# Mutating a minibinder against a Chromatiaceae PIN domain protein

The starting design is a 67-residue helical minibinder that lays its first and third helices against a PIN domain-containing protein from Chromatiaceae.

Target: MTYVDTSVLLAMFLNESKTGDTWGWFNRQAPGSTLISKWTLTEIASALGVKRRMQVISDSLHDEVLSKVRQFVQSDFVVLIPDAADFDEAASLCDQWQSGLRAGDALHIAIAERRGMSICTLDGVMSDAATHLEIVVHAP

Starting design: RRRSREESRASRHFLEILLDAAERRAREGDDEDDRRFRAALREKLAGDPTGEDVAEMLRAMHALVER

Co-folded model of the target and the binder:
């Protein structure tokens, strides 16, 4: 069971140099073995909203695809609901981590740690923090 | 083994989303570049699409939108 953070999802859907490798990694995962959380859905909505607002000329193809990405993510990932203990552990991790751990990243790590899951991320700060906590990290 | 078909499930799902969106766009106007984009999607969907196929089609979509 692998918890997938937002950086991986953004690489899958935006034209970046890592898109092909990231989809390759995702395609090799068993159905139902890749998980995200409700926090991930909020982060995706925020990131896609910024992307849409940065367009100088709107195009119906691009707009529809961005809209459908949210549906795809909910259908092809297991969505966890964070609980109070996830937030408490995330706060504890922020208190302990020397530098650079953002609140949102700490929440992802807490969700994965408390459930014994590995983490898939393209974010170096998250990868370093998770590795320090002896969480298995996948880099697609 | 059904490894390649199983490993294409998610890529297939997403390319189907792209094709559906491209077909809706055709109602606004349809030129040779739009038709080539849809034809490329259909060709990928006829086989077992890979992650690189998804990347290729995303690049093609962005090129189509930006012209």
């Amino acid at each position: 069971m692998t918890y997938v953070d937002t950086s991986v999802l953004l690489a899958m859907f935006l034209n970046e140099s890592k898109t092909g490798d990231t989809w390759g990694w995702f395609n090799r995962q068993a159905p139902g073995s890749t998980l995200i959380s409700k926090w991930t859905l909020t982060e995706i909505a925020s990131a896609l909203g910024v992307k849409r607002r940065m367009q100088v000329i709107s195009d119906s193809l691009h707009d529809e695809v961005l809209s459908k990405v949210r549906q795809f993510v909910q259908s092809d990932f297991v969505v966890l609901i964070p609980d109070a203990a996830d937030f408490d552990e995330a706060a504890s991790l922020c208190d302990q981590w020397q530098s650079g751990l953002r609140a949102g990243d700490a929440l992802h790590i807490a969700i994965a740690e408390r459930r014994g899951m590995s983490i898939c991320t393209l974010d170096g700060v998250m990868s370093d923090a998770a590795t320090h906590l002896e969480i298995v990290v996948h880099a697609p | 083994r059904r490894r390649s078909r199983e490993e294409s499930r998610a890529s297939r799902h997403f390319l189907e989303i792209l094709l559906d969106a491209a077909e809706r766009r055709a109602r606004e106007g349809d030129d040779e570049d739009d038709r080539r984009f849809r034809a490329a999607l259909r060709e990928k969907l006829a086989g077992d699409p890979t992650g690189e196929d998804v990347a290729e089609m995303l690049r093609a979509m962005h090129a189509l939108v930006e012209r």

The binder's first helix runs across target Trp23, Phe26, Phe72 and Val65, with polar links to Asn27, Glu64 and Asp76. Its third helix meets target Phe13, Asn15, Thr19 and Leu61. Every structure and binding effect described here is computed, and none is measured.

Each trial mutates the binder and is compared with the working design, the best one so far.

## p.His13Asp and p.Ala55Leu

What happens with aspartate in the first helix and leucine in the third?

The pair brings a large predicted loss, with no reliable placement of the binder. Binder His13 originally touches target Phe72 and hydrogen-bonds to Asp76, which might repel an aspartate. Leucine might also crowd target Thr19, where Ala55 sits.

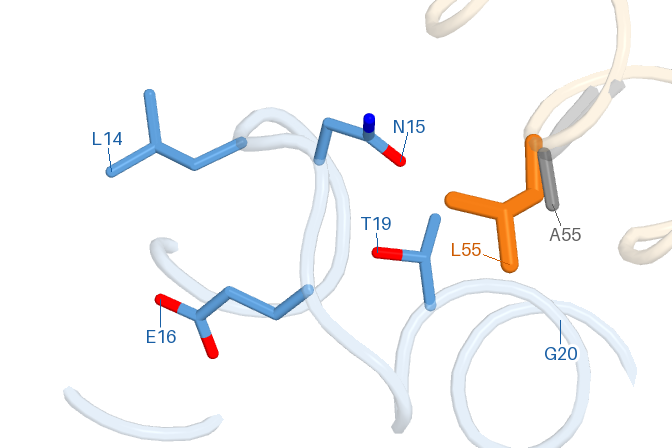
p.Ala55Leu overlaid on the earlier pose near target Asn15 and Thr19, with the old side chain gray, the new one orange and target residues blue. Dashes in these pictures mark polar contacts in a single prediction; only those that persist from model to model count as bonds in the text.

## p.Ala10Pro

How does proline fare in the first helix?

It scores about level, so the working design stays. Binder Ala10 touches target Phe26, while proline also reaches Trp23 and Asn27. Its tendency to disturb helices may offset the extra contact.

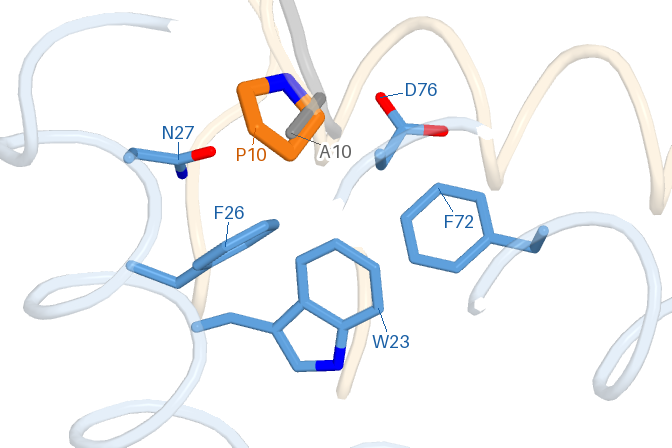
p.Ala10Pro beside target Trp23, Phe26 and Asn27.

## p.Ala10Phe and p.Leu58Lys

What about phenylalanine there, with lysine in the third helix?

The modelled interface deteriorates sharply. Binder Phe10 extends to target Trp23, Phe72, Asp76 and Phe77, but binder Phe14 loses target Phe72. Lys58 trades leucine's contact with target Phe13 for hydrogen bonds to Thr19 and the Met12 backbone. Crowding or a poorly placed charge could be responsible.

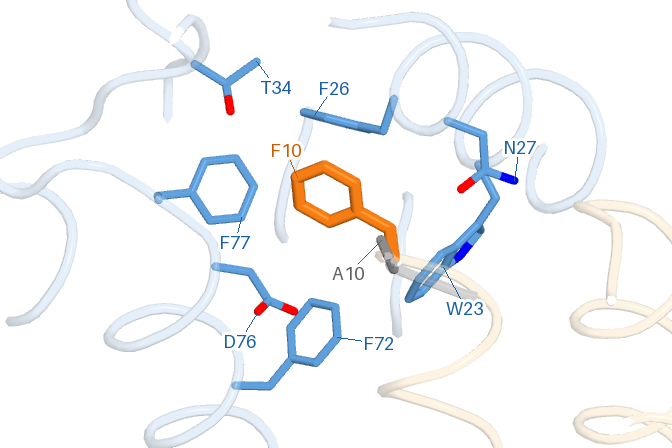
p.Ala10Phe among target Trp23, Phe26, Phe72 and Phe77.

## p.His62Tyr

What does tyrosine do in the third helix?

It brings a predicted gain and joins the working design. The histidine touches target Asn15; tyrosine keeps that contact, adds target Leu14, Lys51 and His62, and hydrogen-bonds to the Phe13 backbone. Its longer, hydroxyl-tipped ring probably fills this site better, although binder Ser11 loses a backbone hydrogen bond with target Asn27.

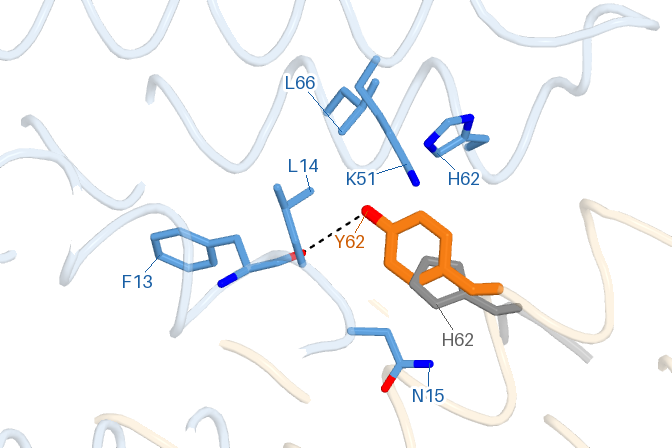
p.His62Tyr with target Phe13, Leu14 and Asn15.

## p.Arg25Tyr and p.Gly51Leu

How do these substitutions, one in each contacting helix, compare?

The variant scores far below the working design and has no dependable pose. Tyrosine cannot keep binder Arg25's salt bridge to target Asp59. Gly51 lies just off target Gly20, Trp23 and Gly24, where leucine may lack room.

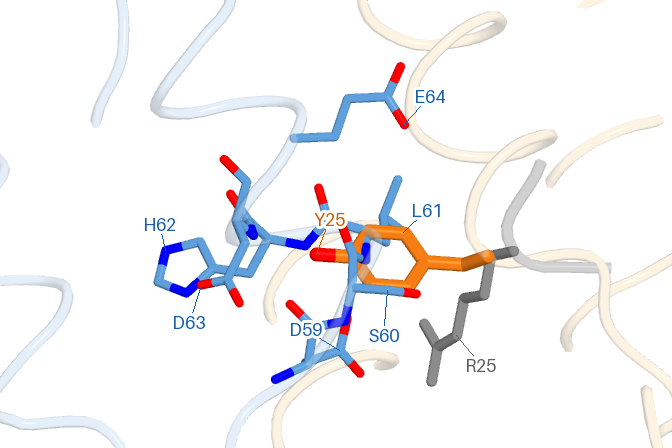
p.Arg25Tyr overlaid on the earlier pose near target Asp59 and Leu61.

## p.Arg9Gln and p.Leu18Val

What follows from shortening these first-helix side chains?

The binder is less likely to bind, by the model. Its Arg9 only grazes target Pro31 in the working design, and glutamine makes no lasting contact. Val18 touches target Val65, as leucine does. These small changes do not clearly explain the loss.

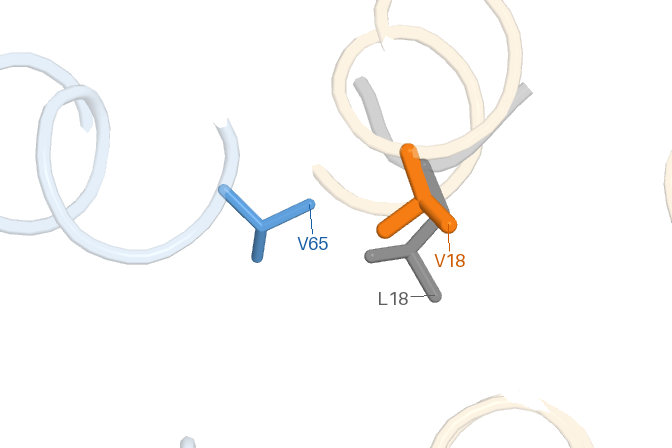
p.Leu18Val beside target Val65.

## p.Gly51Ser and p.Val54Met

What if both third-helix residues grow?

The result is a predicted loss. Binder Ser51 rests against target Trp23, which glycine only brushes, and Met54 retains valine's contact with that ring. Space here may be tight, but neither mutation is tested alone.

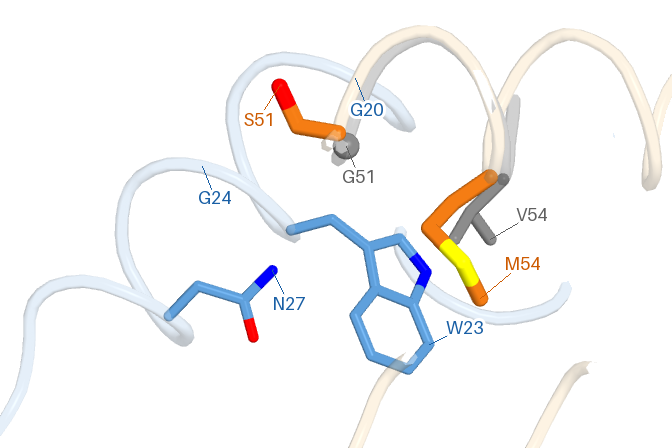
p.Gly51Ser and p.Val54Met near target Gly20, Trp23 and Gly24.

## p.Ser11Ala

What is the effect of removing this first-helix hydroxyl?

The modelled interface deteriorates greatly. Binder Ser11 hydrogen-bonds to target Asn27, whereas alanine merely skims Asn27 and Trp23. That bond probably helps position the helix.

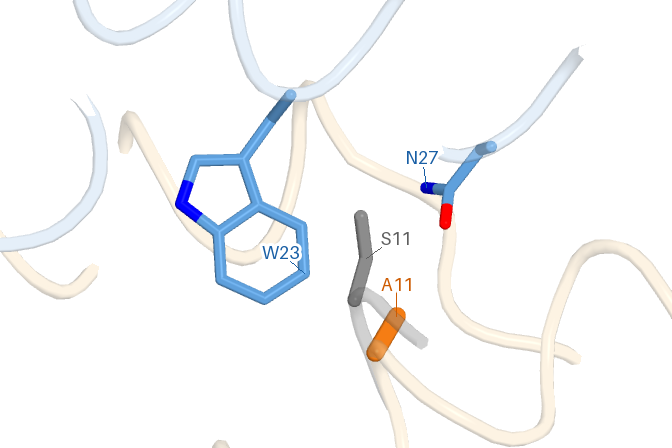
p.Ser11Ala beside target Trp23 and Asn27.

## p.Ala21Phe and p.Met61Phe

How does a phenylalanine in each contacting helix fare?

The modelled interface improves, and both mutations enter the working design. Binder Phe21 adds target Lys68 to alanine's contact with Glu64. Phe61 also meets target Glu64, whereas methionine touches Leu61 and Val65. The rings plausibly cover the hydrocarbon stems of the charged side chains, though neither can take sole credit.

Elsewhere, binder Ala10 and Ser11 gain backbone hydrogen bonds with target Asn27. Target Glu64 loses both its salt bridge to binder Arg24 and its unfavorable closeness to binder Asp20.

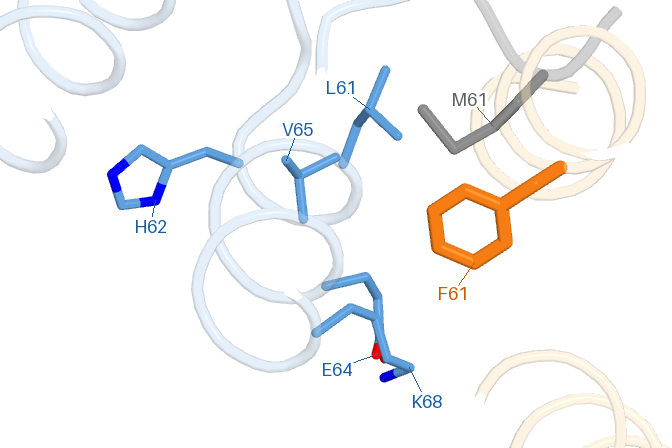
p.Met61Phe near target Leu61, Glu64 and Val65.

## p.Ala10Val and p.Phe14Gln

What comes of changing these first-helix neighbors?

A large predicted loss follows, and the pose becomes uncertain. Binder Phe14 normally nestles among target Phe13, Trp23 and Phe72, an aromatic patch that probably suits glutamine poorly. Branched valine, replacing Ala10 beside target Phe26, may contribute.

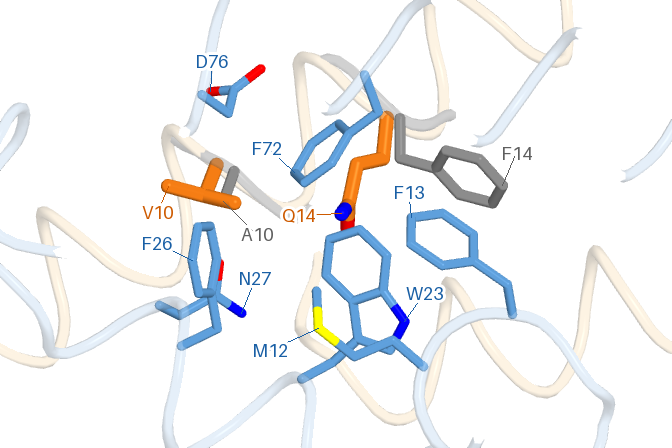
p.Phe14Gln and p.Ala10Val overlaid on the earlier pose near target Phe13, Trp23, Phe26 and Phe72.

## p.Val65Leu

What does leucine do near the binder's C-terminus?

Predicted binding is essentially unchanged, and valine stays. Leucine keeps the contact with target Leu61 and exchanges Ser60 for Glu64, apparently an even trade.

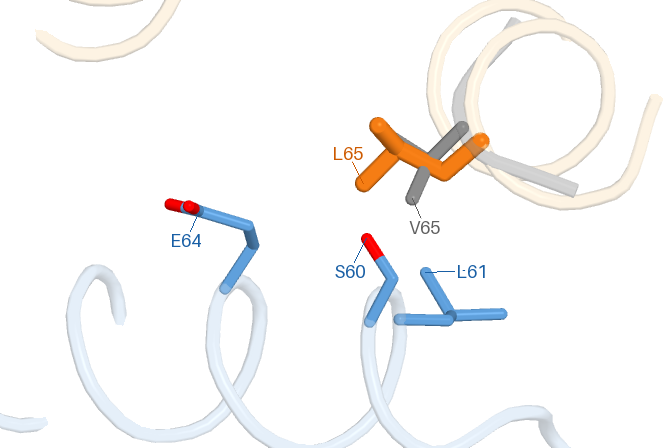
p.Val65Leu with target Ser60, Leu61 and Glu64.

## p.Ser11Asn and p.Tyr62Leu

How does the binder respond when both hydroxyl-bearing residues are replaced?

It is far less likely to bind, by the model, and finds no trustworthy pose. Asparagine may not reproduce binder Ser11's hydrogen bond to target Asn27, and leucine lacks the hydroxyl with which Tyr62 can reach the target Phe13 backbone.

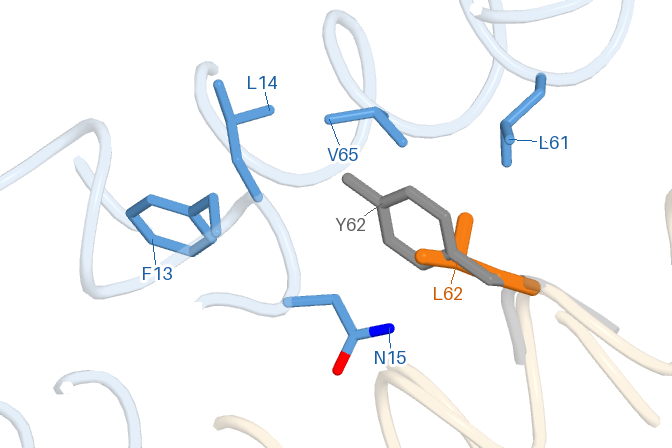
p.Tyr62Leu overlaid on the earlier pose near target Phe13, Leu14 and Asn15.

## p.Phe21Glu

What does an acid do at this first-helix position?

It scores below the working design. The binder shifts to a different pose, with Glu21 against target Ala45. Losing the ring's contacts with target Glu64 and Lys68, together with repulsion from Glu64, may drive the move.

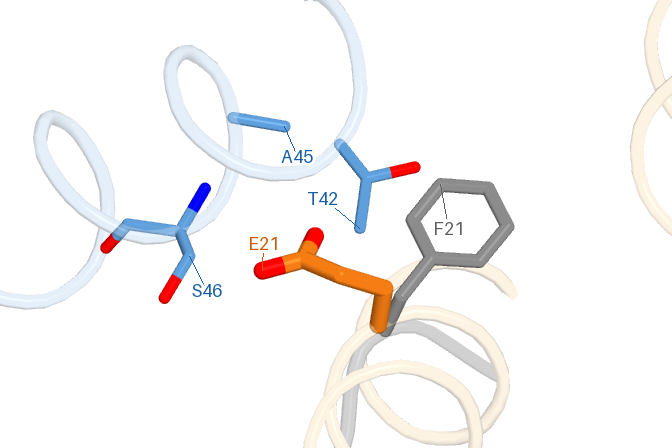
p.Phe21Glu near target Thr42, Ala45 and Ser46, with the old binder overlaid on the new pose.

## p.Arg9Asn and p.Pro49Tyr

What happens when a first-helix mutation accompanies one in a loop?

Together they give a large predicted loss. Binder Arg9 now touches target Pro31 and forms a salt bridge with Asp76, and Pro49 grazes Asn27. Neither replacement holds a steady contact, and binder Glu7 and Ala10 lose backbone hydrogen bonds with target Asn27.

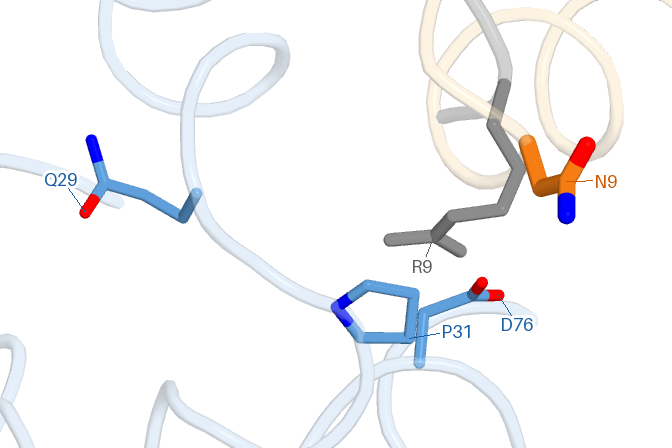
p.Arg9Asn near target Gln29, Pro31 and Asp76.

## p.Arg9Leu

How does leucine alone compare at that position?

It scores far below the working design. The salt bridge to target Asp76 disappears, contact with Pro31 fades, and binder Ala10 loses its backbone bond with target Asn27. Arginine's charge and reach appear to secure this end of the helix.

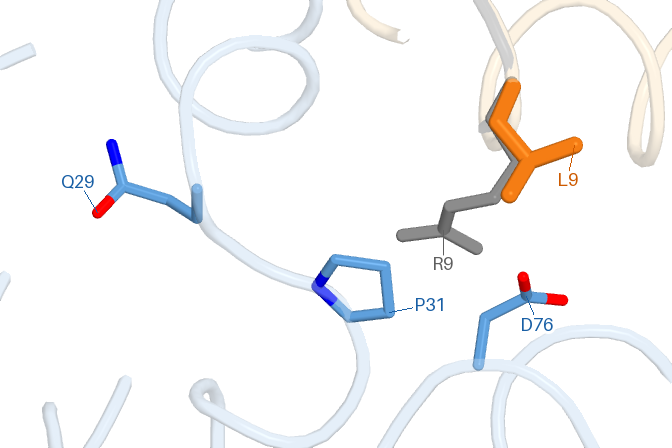
p.Arg9Leu near target Pro31 and Asp76.

## p.Phe14Met and p.Tyr62Ile

What if non-aromatic hydrophobic residues replace these rings?

The predicted loss is large, with no credible pose. Methionine may fit target Phe13, Trp23 and Phe72 less well than binder Phe14 does, and isoleucine cannot make Tyr62's hydrogen bond to the target backbone. Their separate effects are unknown.

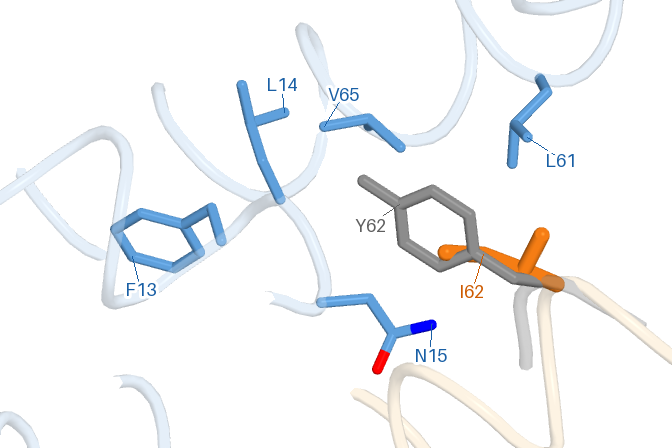
p.Tyr62Ile overlaid on the earlier pose near target Phe13, Asn15 and Leu61.

## p.Leu58Ile

How does leucine's isomer fare in the third helix?

It scores about the same, and leucine is retained. Binder Leu58 rests on target Phe13 and Asn15, while isoleucine only brushes these and their neighbors. Binder Phe14 gains contact with target Lys68, perhaps compensating.

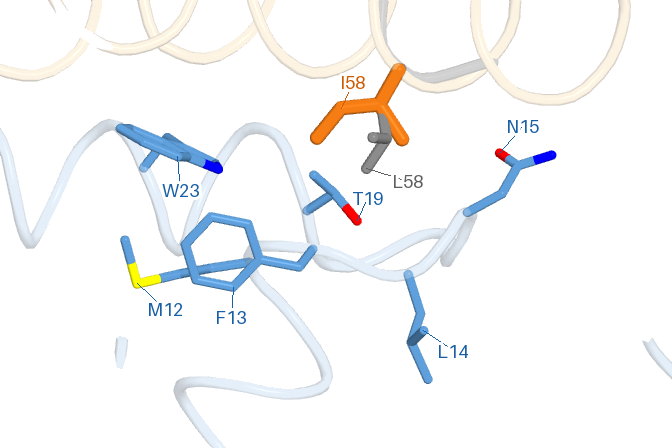
p.Leu58Ile among target Phe13, Asn15, Thr19 and Trp23.

## The resulting complex

The best design overall carries p.Ala21Phe, p.Met61Phe and p.His62Tyr. It scores far above the start, and its interface is predicted with confidence.

Final design: RRRSREESRASRHFLEILLDFAERRAREGDDEDDRRFRAALREKLAGDPTGEDVAEMLRAFYALVER

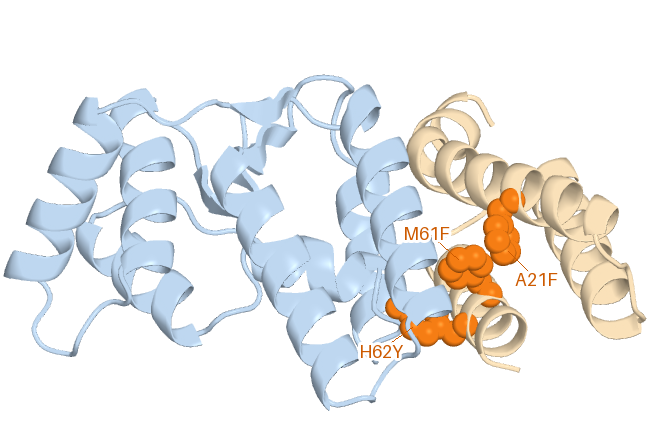
The whole final complex, with the target pale blue, the binder pale orange and side chains that differ from the start as orange spheres.

## What this target wants from a binder

The predictions favor arginine at binder position 9 to pair with target Asp76, serine at 11 to bond with Asn27, and tyrosine at 62 to reach the Phe13 backbone. They also favor phenylalanines at binder positions 21 and 61 together, beside target Glu64. Binder Phe14 appears to suit the target's aromatic patch, though it is only ever replaced alongside another mutation.

Proline at binder position 10, isoleucine at 58 and leucine at 65 are tolerated without predicted gain. The predictions argue against an acid at 21 and against losing the charge at 9 or the hydroxyl at 11. On the weaker evidence of paired mutations, they also discourage an acid at 13, a charge at 58, non-aromatic residues at 14 and 62, and added bulk at 51, 54 and 55.